Design review of a nanobody against an Arcobacteraceae DUF309 protein

The target is a DUF309 domain-containing protein from Arcobacteraceae.

Target sequence: MDINLQLEEIILLLDQNKFVESHDIFEELWRKYKNNESTRKESFILKAFVNGSVSIELYKMQRFEHCSNVWNTYKKYEYLIDEIDSLNKKNYQKIKEIIYEKREKTIK

Starting nanobody, numbered sequentially rather than by an antibody scheme: DVQLVESGGGLVQPGGSLRLSCAASESLSNINGMAWYRQGPGEQRELVAVIYNDRRTTYADSVKGRFTISRDNAKNMVYLLMSNLRPEDTAVYYCNRGRSGPWGQGTQVTVSS

Backbone model:
């Protein structure tokens, strides 16, 4: 099951700081992946990206404790990106880079 | 907001070719990703192709090998070259920065024998 085109759409939205719209797509993809044994591991990556995106919005809202909690959840599953054997891996790595870039710009 | 105006659509026979153009109101150099979408009769709008400033491209499986997206940042233009057109390619085509922001009127492509 290849979701690369949908991941490219998420990248377009994240580049524009459209974290709510990207959240909705991540959730949709997570729901598709969580119920299949062969994609369940990647579903944890997709859910982690939801948390990473949410952490940025929480920081903007000055909800710093909640921001830290969801960021810790993102970090818990981030390592799976390096472990999976998936056609989606390059896009997961790109999304990770964008989340760090956007978080750094928001925090500073 | 960037304003985007699509053009170049028309009526074409199966197997034919068309080039769609998208004129942007602001410099494309400041916009990392641009995309073409299409919406057929009674269908949801679907992503067709994406191009980034580094010229990496991705295509929907249904158009891979037949469509080519390109961008000319100096002219503030994005193009979609469509070859070997099929009746199922009939749709209104839109360019956008993703699924967000305002949509233009699009340009109609009709593939009919």
């Amino acid at each position: 099951m290849d979701i690369n085109l949908q991941l490219e759409e998420i990248i377009l939205l994240l580049d524009q700081n459209k974290f709510v719209e990207s959240h909705d797509i991540f959730e949709e993809l997570w729901r598709k992946y969580k119920n299949n044994e062969s994609t369940r591991k990647e579903s944890f990556i997709l859910k982690a990206f939801v948390n990473g995106s949410v952490s940025i919005e929480l920081y903007k809202m000055q909800r710093f404790e909640h921001c830290s909690n969801v960021w810790n959840t993102y970090k818990k599953y981030e390592y799976l990106i390096d472990e999976i054997d998936s056609l989606n891996k390059k896009n997961y790595q790109k999304i990770k880079e964008i989340i760090y870039e956007k978080r750094e710009k928001t925090i500073k | 907001d960037v304003q985007l105006v699509e053009s170049g659509g028309g009526l074409v026979q199966p197997g034919g070719s068309l080039r769609l153009s998208c004129a942007a109101s602001e410099s494309l150099s400041n916009i990392n990703g641009m995309a073409w979408y299409r919406q057929g009769p009674g269908e949801q709008r679907e992503l067709v192709a994406v191009i980034y400033n580094d010229r990496r491209t991705t295509y929907a499986d249904s158009v891979k090998g037949r469509f080519t997206i390109s961008r000319d940042n100096a002219k503030n233009m994005v193009y979609l070259l469509m070859s070997n057109l099929r009746p199922e390619d009939t749709a209104v085509y839109y360019c956008n920065r993703g699924r967000s922001g305002p949509w233009g009127q699009g340009t109609q492509v009709t593939v009919s024998s």

All structures here, and the effect of every sequence change, are computed predictions rather than measurements.

The first variant, V50R, puts a long, positively charged side chain in the binder's CDR2. Val50 has no assignable contacts, because the starting design has no reliable placement on the target. In the presence of V50R, predicted binding appears diminished. The variant cannot be placed reliably either, and the starting design remains the current lead.

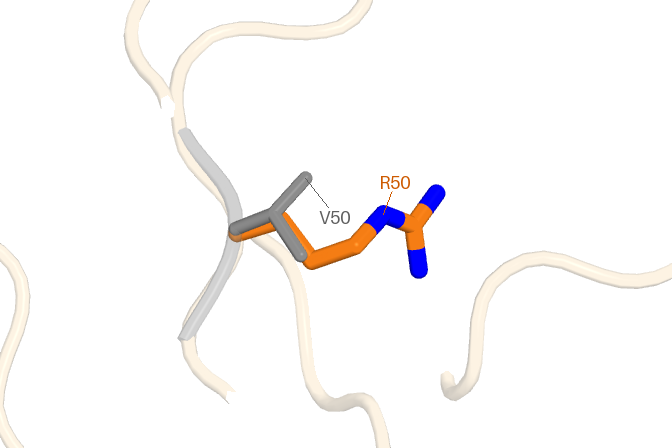
V50R is shown with the binders superimposed, the old side chain gray and the new one orange; target residues are blue in these close-ups, though none is near enough to draw here. Throughout, dashed lines are the polar contacts of just the one model drawn; the text follows the consensus of the predictions, so the two can differ.

G33F adds an aromatic ring in CDR1 at Gly33, which likewise has no known partner. If G33F is tested, it is expected to come out behind the current lead. The binding geometry stays uncertain, so no contact explains the loss.

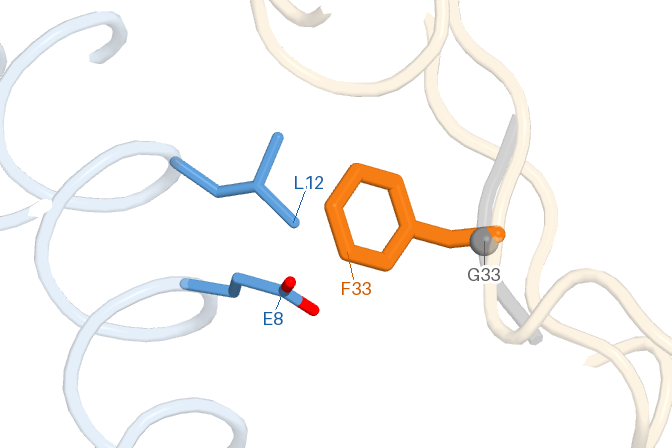
G33F is shown on superimposed binders with target Glu8 and Leu12.

G33Y replaces the same glycine with tyrosine, whose ring carries a hydroxyl capable of hydrogen bonding. Once this replacement is made, the binder is predicted to hold the target more loosely. No dependable interface emerges with this ring either.

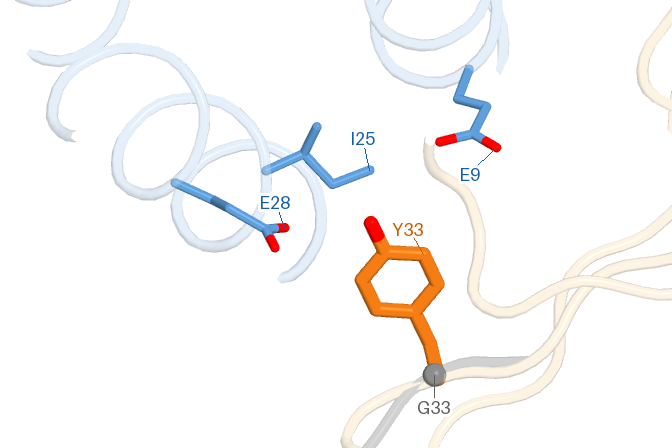
G33Y is shown on superimposed binders with target Glu9, Ile25 and Glu28.

G98L introduces a hydrophobic side chain in CDR3 at Gly98, whose contacts are also undefined. With G98L present, modelled binding appears weaker, and the complex remains unresolved. Glycine permits backbone shapes that leucine disfavors, so the loop may need that freedom.

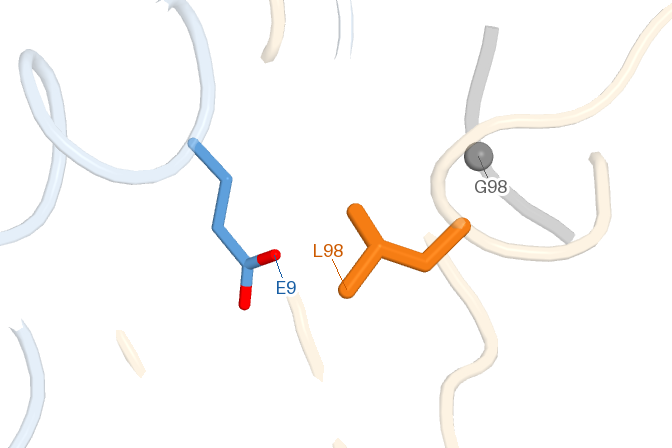
G98L is shown on superimposed binders with target Glu9.

G33R returns to the binder's Gly33, this time with a positive charge. The variant is expected to trail the current lead, and its position on the target is still unclear. Since phenylalanine, tyrosine and arginine all lose to glycine, the problem may be bulk or backbone restriction rather than any one chemistry.

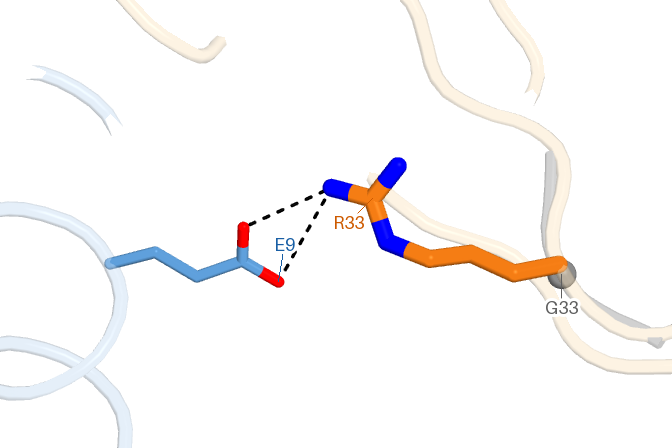
G33R is shown on superimposed binders with target Glu9.

V50H swaps the binder's Val50, still without defined partners, for a polar ring. With histidine in place, the binder is predicted to bind more loosely. There is no trustworthy arrangement of the two proteins from which to read a cause.

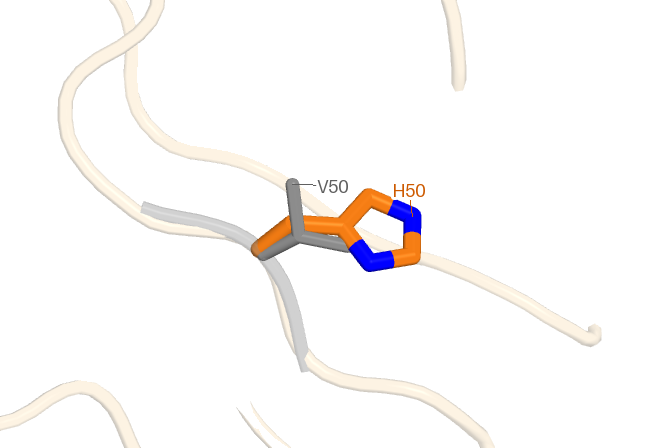
V50H is shown on superimposed binders, with no target residue near enough to draw.

S100R exchanges the small Ser100 of CDR3, which has no established contacts, for arginine. In its presence, computed binding appears reduced. The binder again fails to settle in a credible position, leaving the reason open.

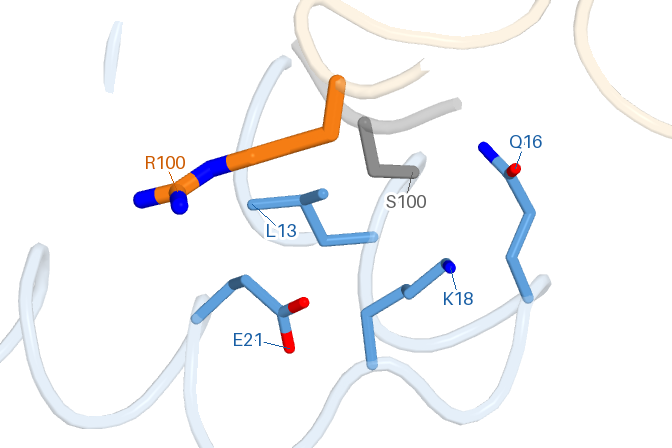
S100R is shown with target Leu13, Gln16, Lys18 and Glu21.

S100T replaces the same serine with threonine, keeping the hydroxyl and adding a methyl group. If tested, this variant is predicted to come out ahead of the current lead. The binder now takes a well-defined position, with Thr100 just grazing target Leu13, Gln16 and Lys18. Such light contact hardly explains the gain, but a compact branched residue may steady the loop and suit this partly hydrophobic, partly polar patch, where arginine may be too long. S100T is carried forward.

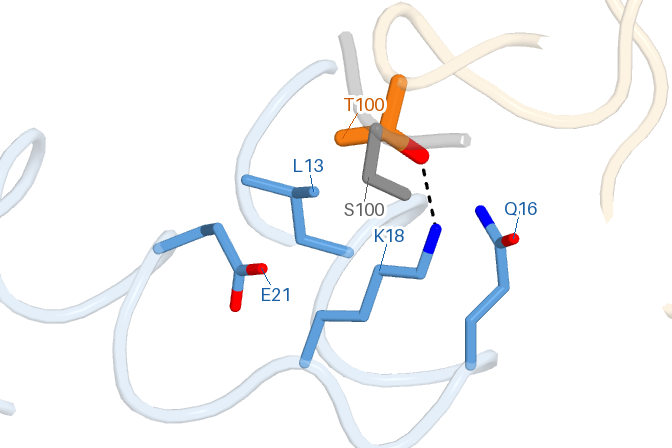
S100T is shown with target Leu13, Gln16, Lys18 and Glu21.

V50F enlarges the binder's Val50, which in the current lead rests against target Leu12. Once phenylalanine is installed, the binder is expected to grip the target more loosely. The defined placement disappears. A likely reading is that the space beside Leu12 accommodates valine but not a rigid ring, even a hydrophobic one.

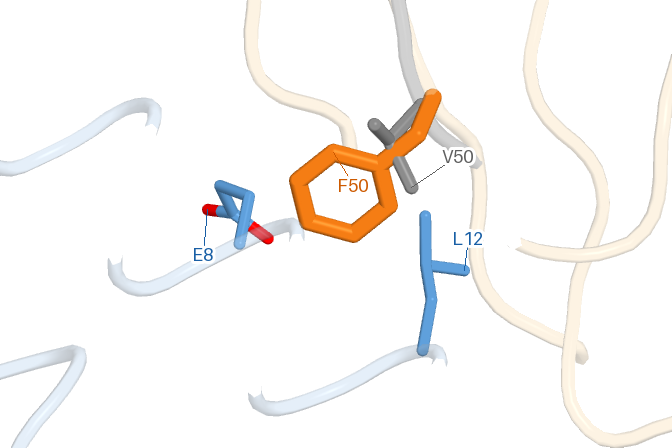
V50F is shown overlaid on the earlier design's pose, with target Glu8 and Leu12.

L28I moves the side-chain branch at Leu28 in CDR1, a residue with no lasting contact with the target. In the presence of L28I, predicted binding appears enhanced. Ile28 makes no consistent contact either, and elsewhere binder Arg99 loses a salt bridge to target Glu9. The contacts do not explain the improvement, which may come indirectly through the shape of CDR1. L28I joins S100T in the current lead.

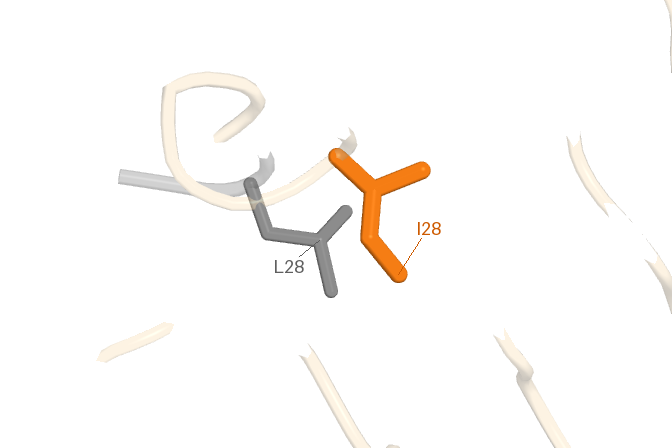
L28I is shown with no target residue near enough to draw.

Y52S shrinks Tyr52 in CDR2, which hydrogen bonds to target Glu8 and lies against both Glu8 and Ile11. This variant is expected to finish far ahead of the current lead. Ser52 has no persistent partner, but the interface around it rearranges. Binder Leu47 now meets target Glu9, binder Val50 meets target Glu8, and binder Thr58 trades its hydrogen bond and packing with Glu8 for packing against target Leu5. Binder Asp61 also no longer sits near the like-charged target Asp2.

The tyrosine, despite its own contacts, probably props the binder in a less favorable position, and removing the ring lets the neighboring surface settle against the target helix. Y52S is kept alongside L28I and S100T.

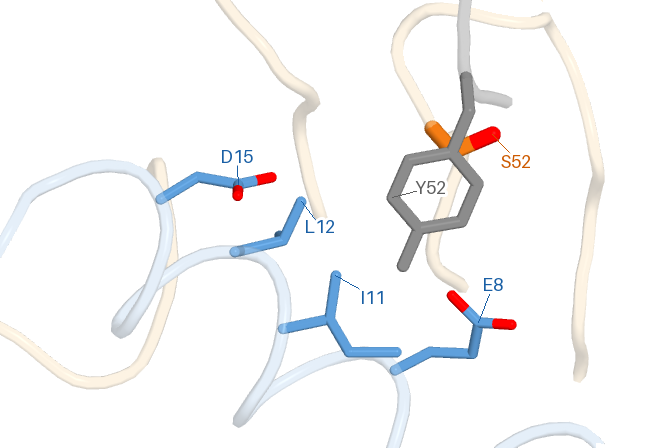
Y52S is shown with target Glu8, Ile11, Leu12 and Asp15.

Y59I replaces another CDR2 tyrosine, Tyr59, which only brushes target Leu5. With this replacement, the binder is predicted to bind about as before. Ile59 brushes Leu5 just as lightly, suggesting that neither side chain contributes much at this edge of the interface. The current lead retains Tyr59.

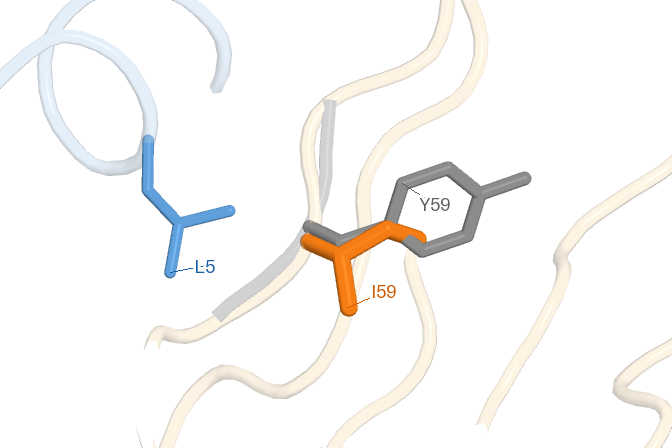
Y59I is shown with target Leu5.

R97T shortens Arg97 in CDR3, which lies against target Gln16 and shares a backbone hydrogen bond with it. In the presence of R97T, modelled binding appears diminished. Thr97 keeps the hydrogen bond but loses the packing. Binder Thr100 also loses its packing against target Leu13 and Lys18, and now leans on target Glu21 instead of hydrogen bonding to it, while binder Arg99 regains the salt bridge to target Glu9. The long arginine seems both to cover Gln16 and to help position the rest of CDR3, and it stays.

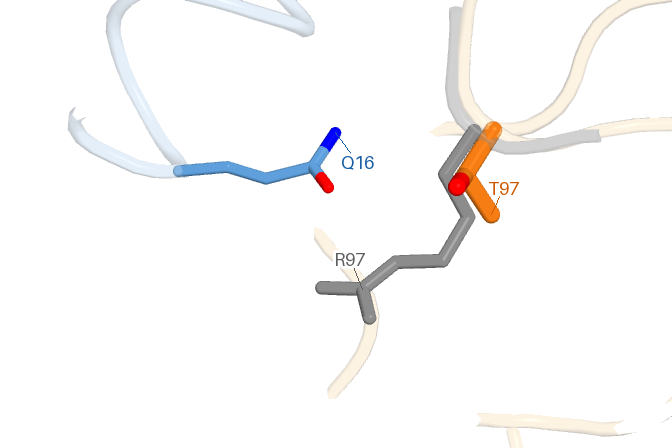
R97T is shown with target Gln16.

R99K conserves the positive charge of binder Arg99, which forms a salt bridge with target Glu28, lies against Ile25 and has a backbone hydrogen bond with Glu9. If R99K is tested, it is predicted to fall far behind the current lead. Lys99 merely skims Glu9 and Ile25, and the bridge to Glu28 is gone. Binder Thr100 loses its packing against target Leu13 and its hydrogen bonds to Lys18 and Glu21. Charge alone appears insufficient: arginine's greater reach and broad guanidinium group probably secure Glu28 and thereby anchor the loop. Arg99 is retained.

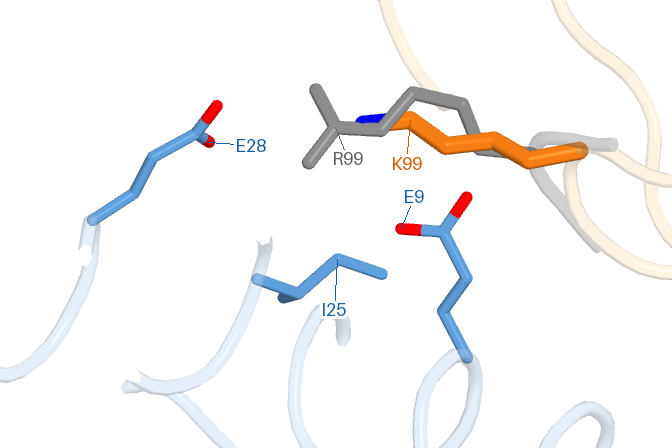
R99K is shown with target Glu9, Ile25 and Glu28.

R56M puts a long, neutral side chain in place of Arg56 in CDR2, the salt-bridge partner of target Glu8. Once methionine is there, the binder is predicted to bind far more loosely. Met56 finds no stable contact, and the whole binder docks differently. This suggests that the charge pair helps set the binder's orientation, a job that a nonpolar chain cannot do against glutamate. The current lead keeps Arg56.

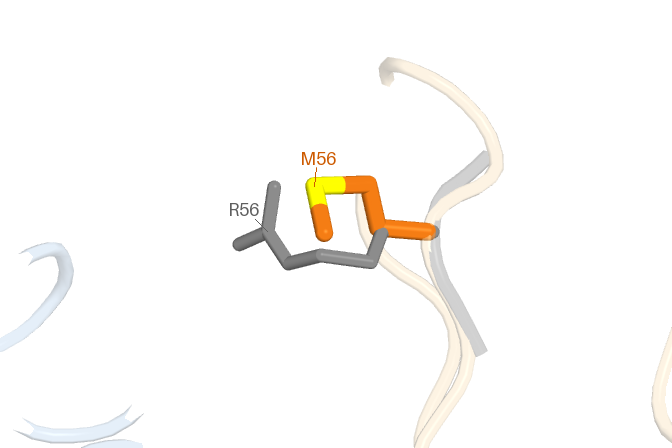
R56M is shown on superimposed binders, with no target residue near enough to draw.

V50L adds a carbon to binder Val50, which now sits against target Glu8 and Leu12. With V50L present, computed binding appears weaker. Leu50 keeps both partners and also reaches target Glu9, and binder Arg99 regains its salt bridge to Glu9. However, binder Thr100 loses its hydrogen bonds to target Lys18 and Glu21. The extra bulk may nudge the binder enough to disturb CDR3. A size limit would also fit the losses with arginine, histidine and phenylalanine, although those arise in earlier backgrounds. Val50 stays.

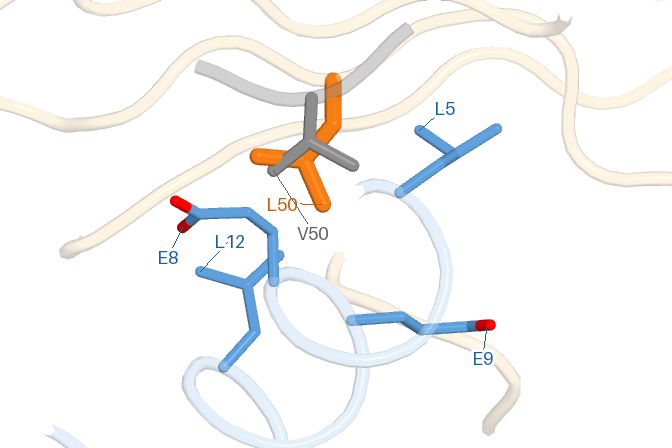
V50L is shown with target Leu5, Glu8, Glu9 and Leu12.

The best design overall carries L28I, Y52S and S100T. It is predicted to bind far better than the starting nanobody, and its interface is modelled with confidence.

Final sequence: DVQLVESGGGLVQPGGSLRLSCAASESISNINGMAWYRQGPGEQRELVAVISNDRRTTYADSVKGRFTISRDNAKNMVYLLMSNLRPEDTAVYYCNRGRTGPWGQGTQVTVSS

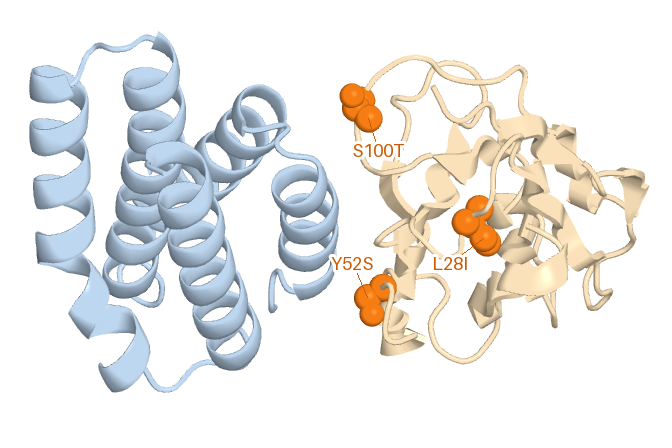
The whole final complex is shown with the target pale blue, the binder pale orange and the side chains changed by L28I, Y52S and S100T as orange spheres.

On this largely helical, glutamate-rich site, the predictions favor well-placed arginines. Binder Arg56 pairs with target Glu8, and binder Arg99 pairs with target Glu28 while covering Ile25. Methionine at the former and even lysine at the latter are very costly. Binder Arg97 supplies a long side chain against target Gln16. Position 100 favors threonine, which in the final model packs against target Leu13 and Lys18 and hydrogen bonds to Lys18 and Glu21.

Around these anchors, the predictions favor compact residues: valine at binder position 50, against target Glu8 and Leu12, serine over tyrosine at 52, and glycine at 33 and 98, though those glycines are probed only in the starting design. Isoleucine is preferred to leucine at 28 without steady contact, and 59 accepts tyrosine or isoleucine. Further support comes from binder residues that no variant changes: Tyr37 hydrogen bonds to target Glu9, Leu47 lies against target Leu5 and Glu9, Thr58 against target Asn4 and Leu5, and Asn32 against target Asp15.

The predictions argue against added bulk at binder positions 33, 50 and 98, and against adding arginine merely because the target is acidic, since it loses at 33, 50 and 100. A salt bridge from binder Arg99 to target Glu9 is no sign of progress either, as it reappears in weaker variants. What they favor is a close fit that preserves the arginine pairings with Glu8 and Glu28 and the hydrogen bonds of Thr100.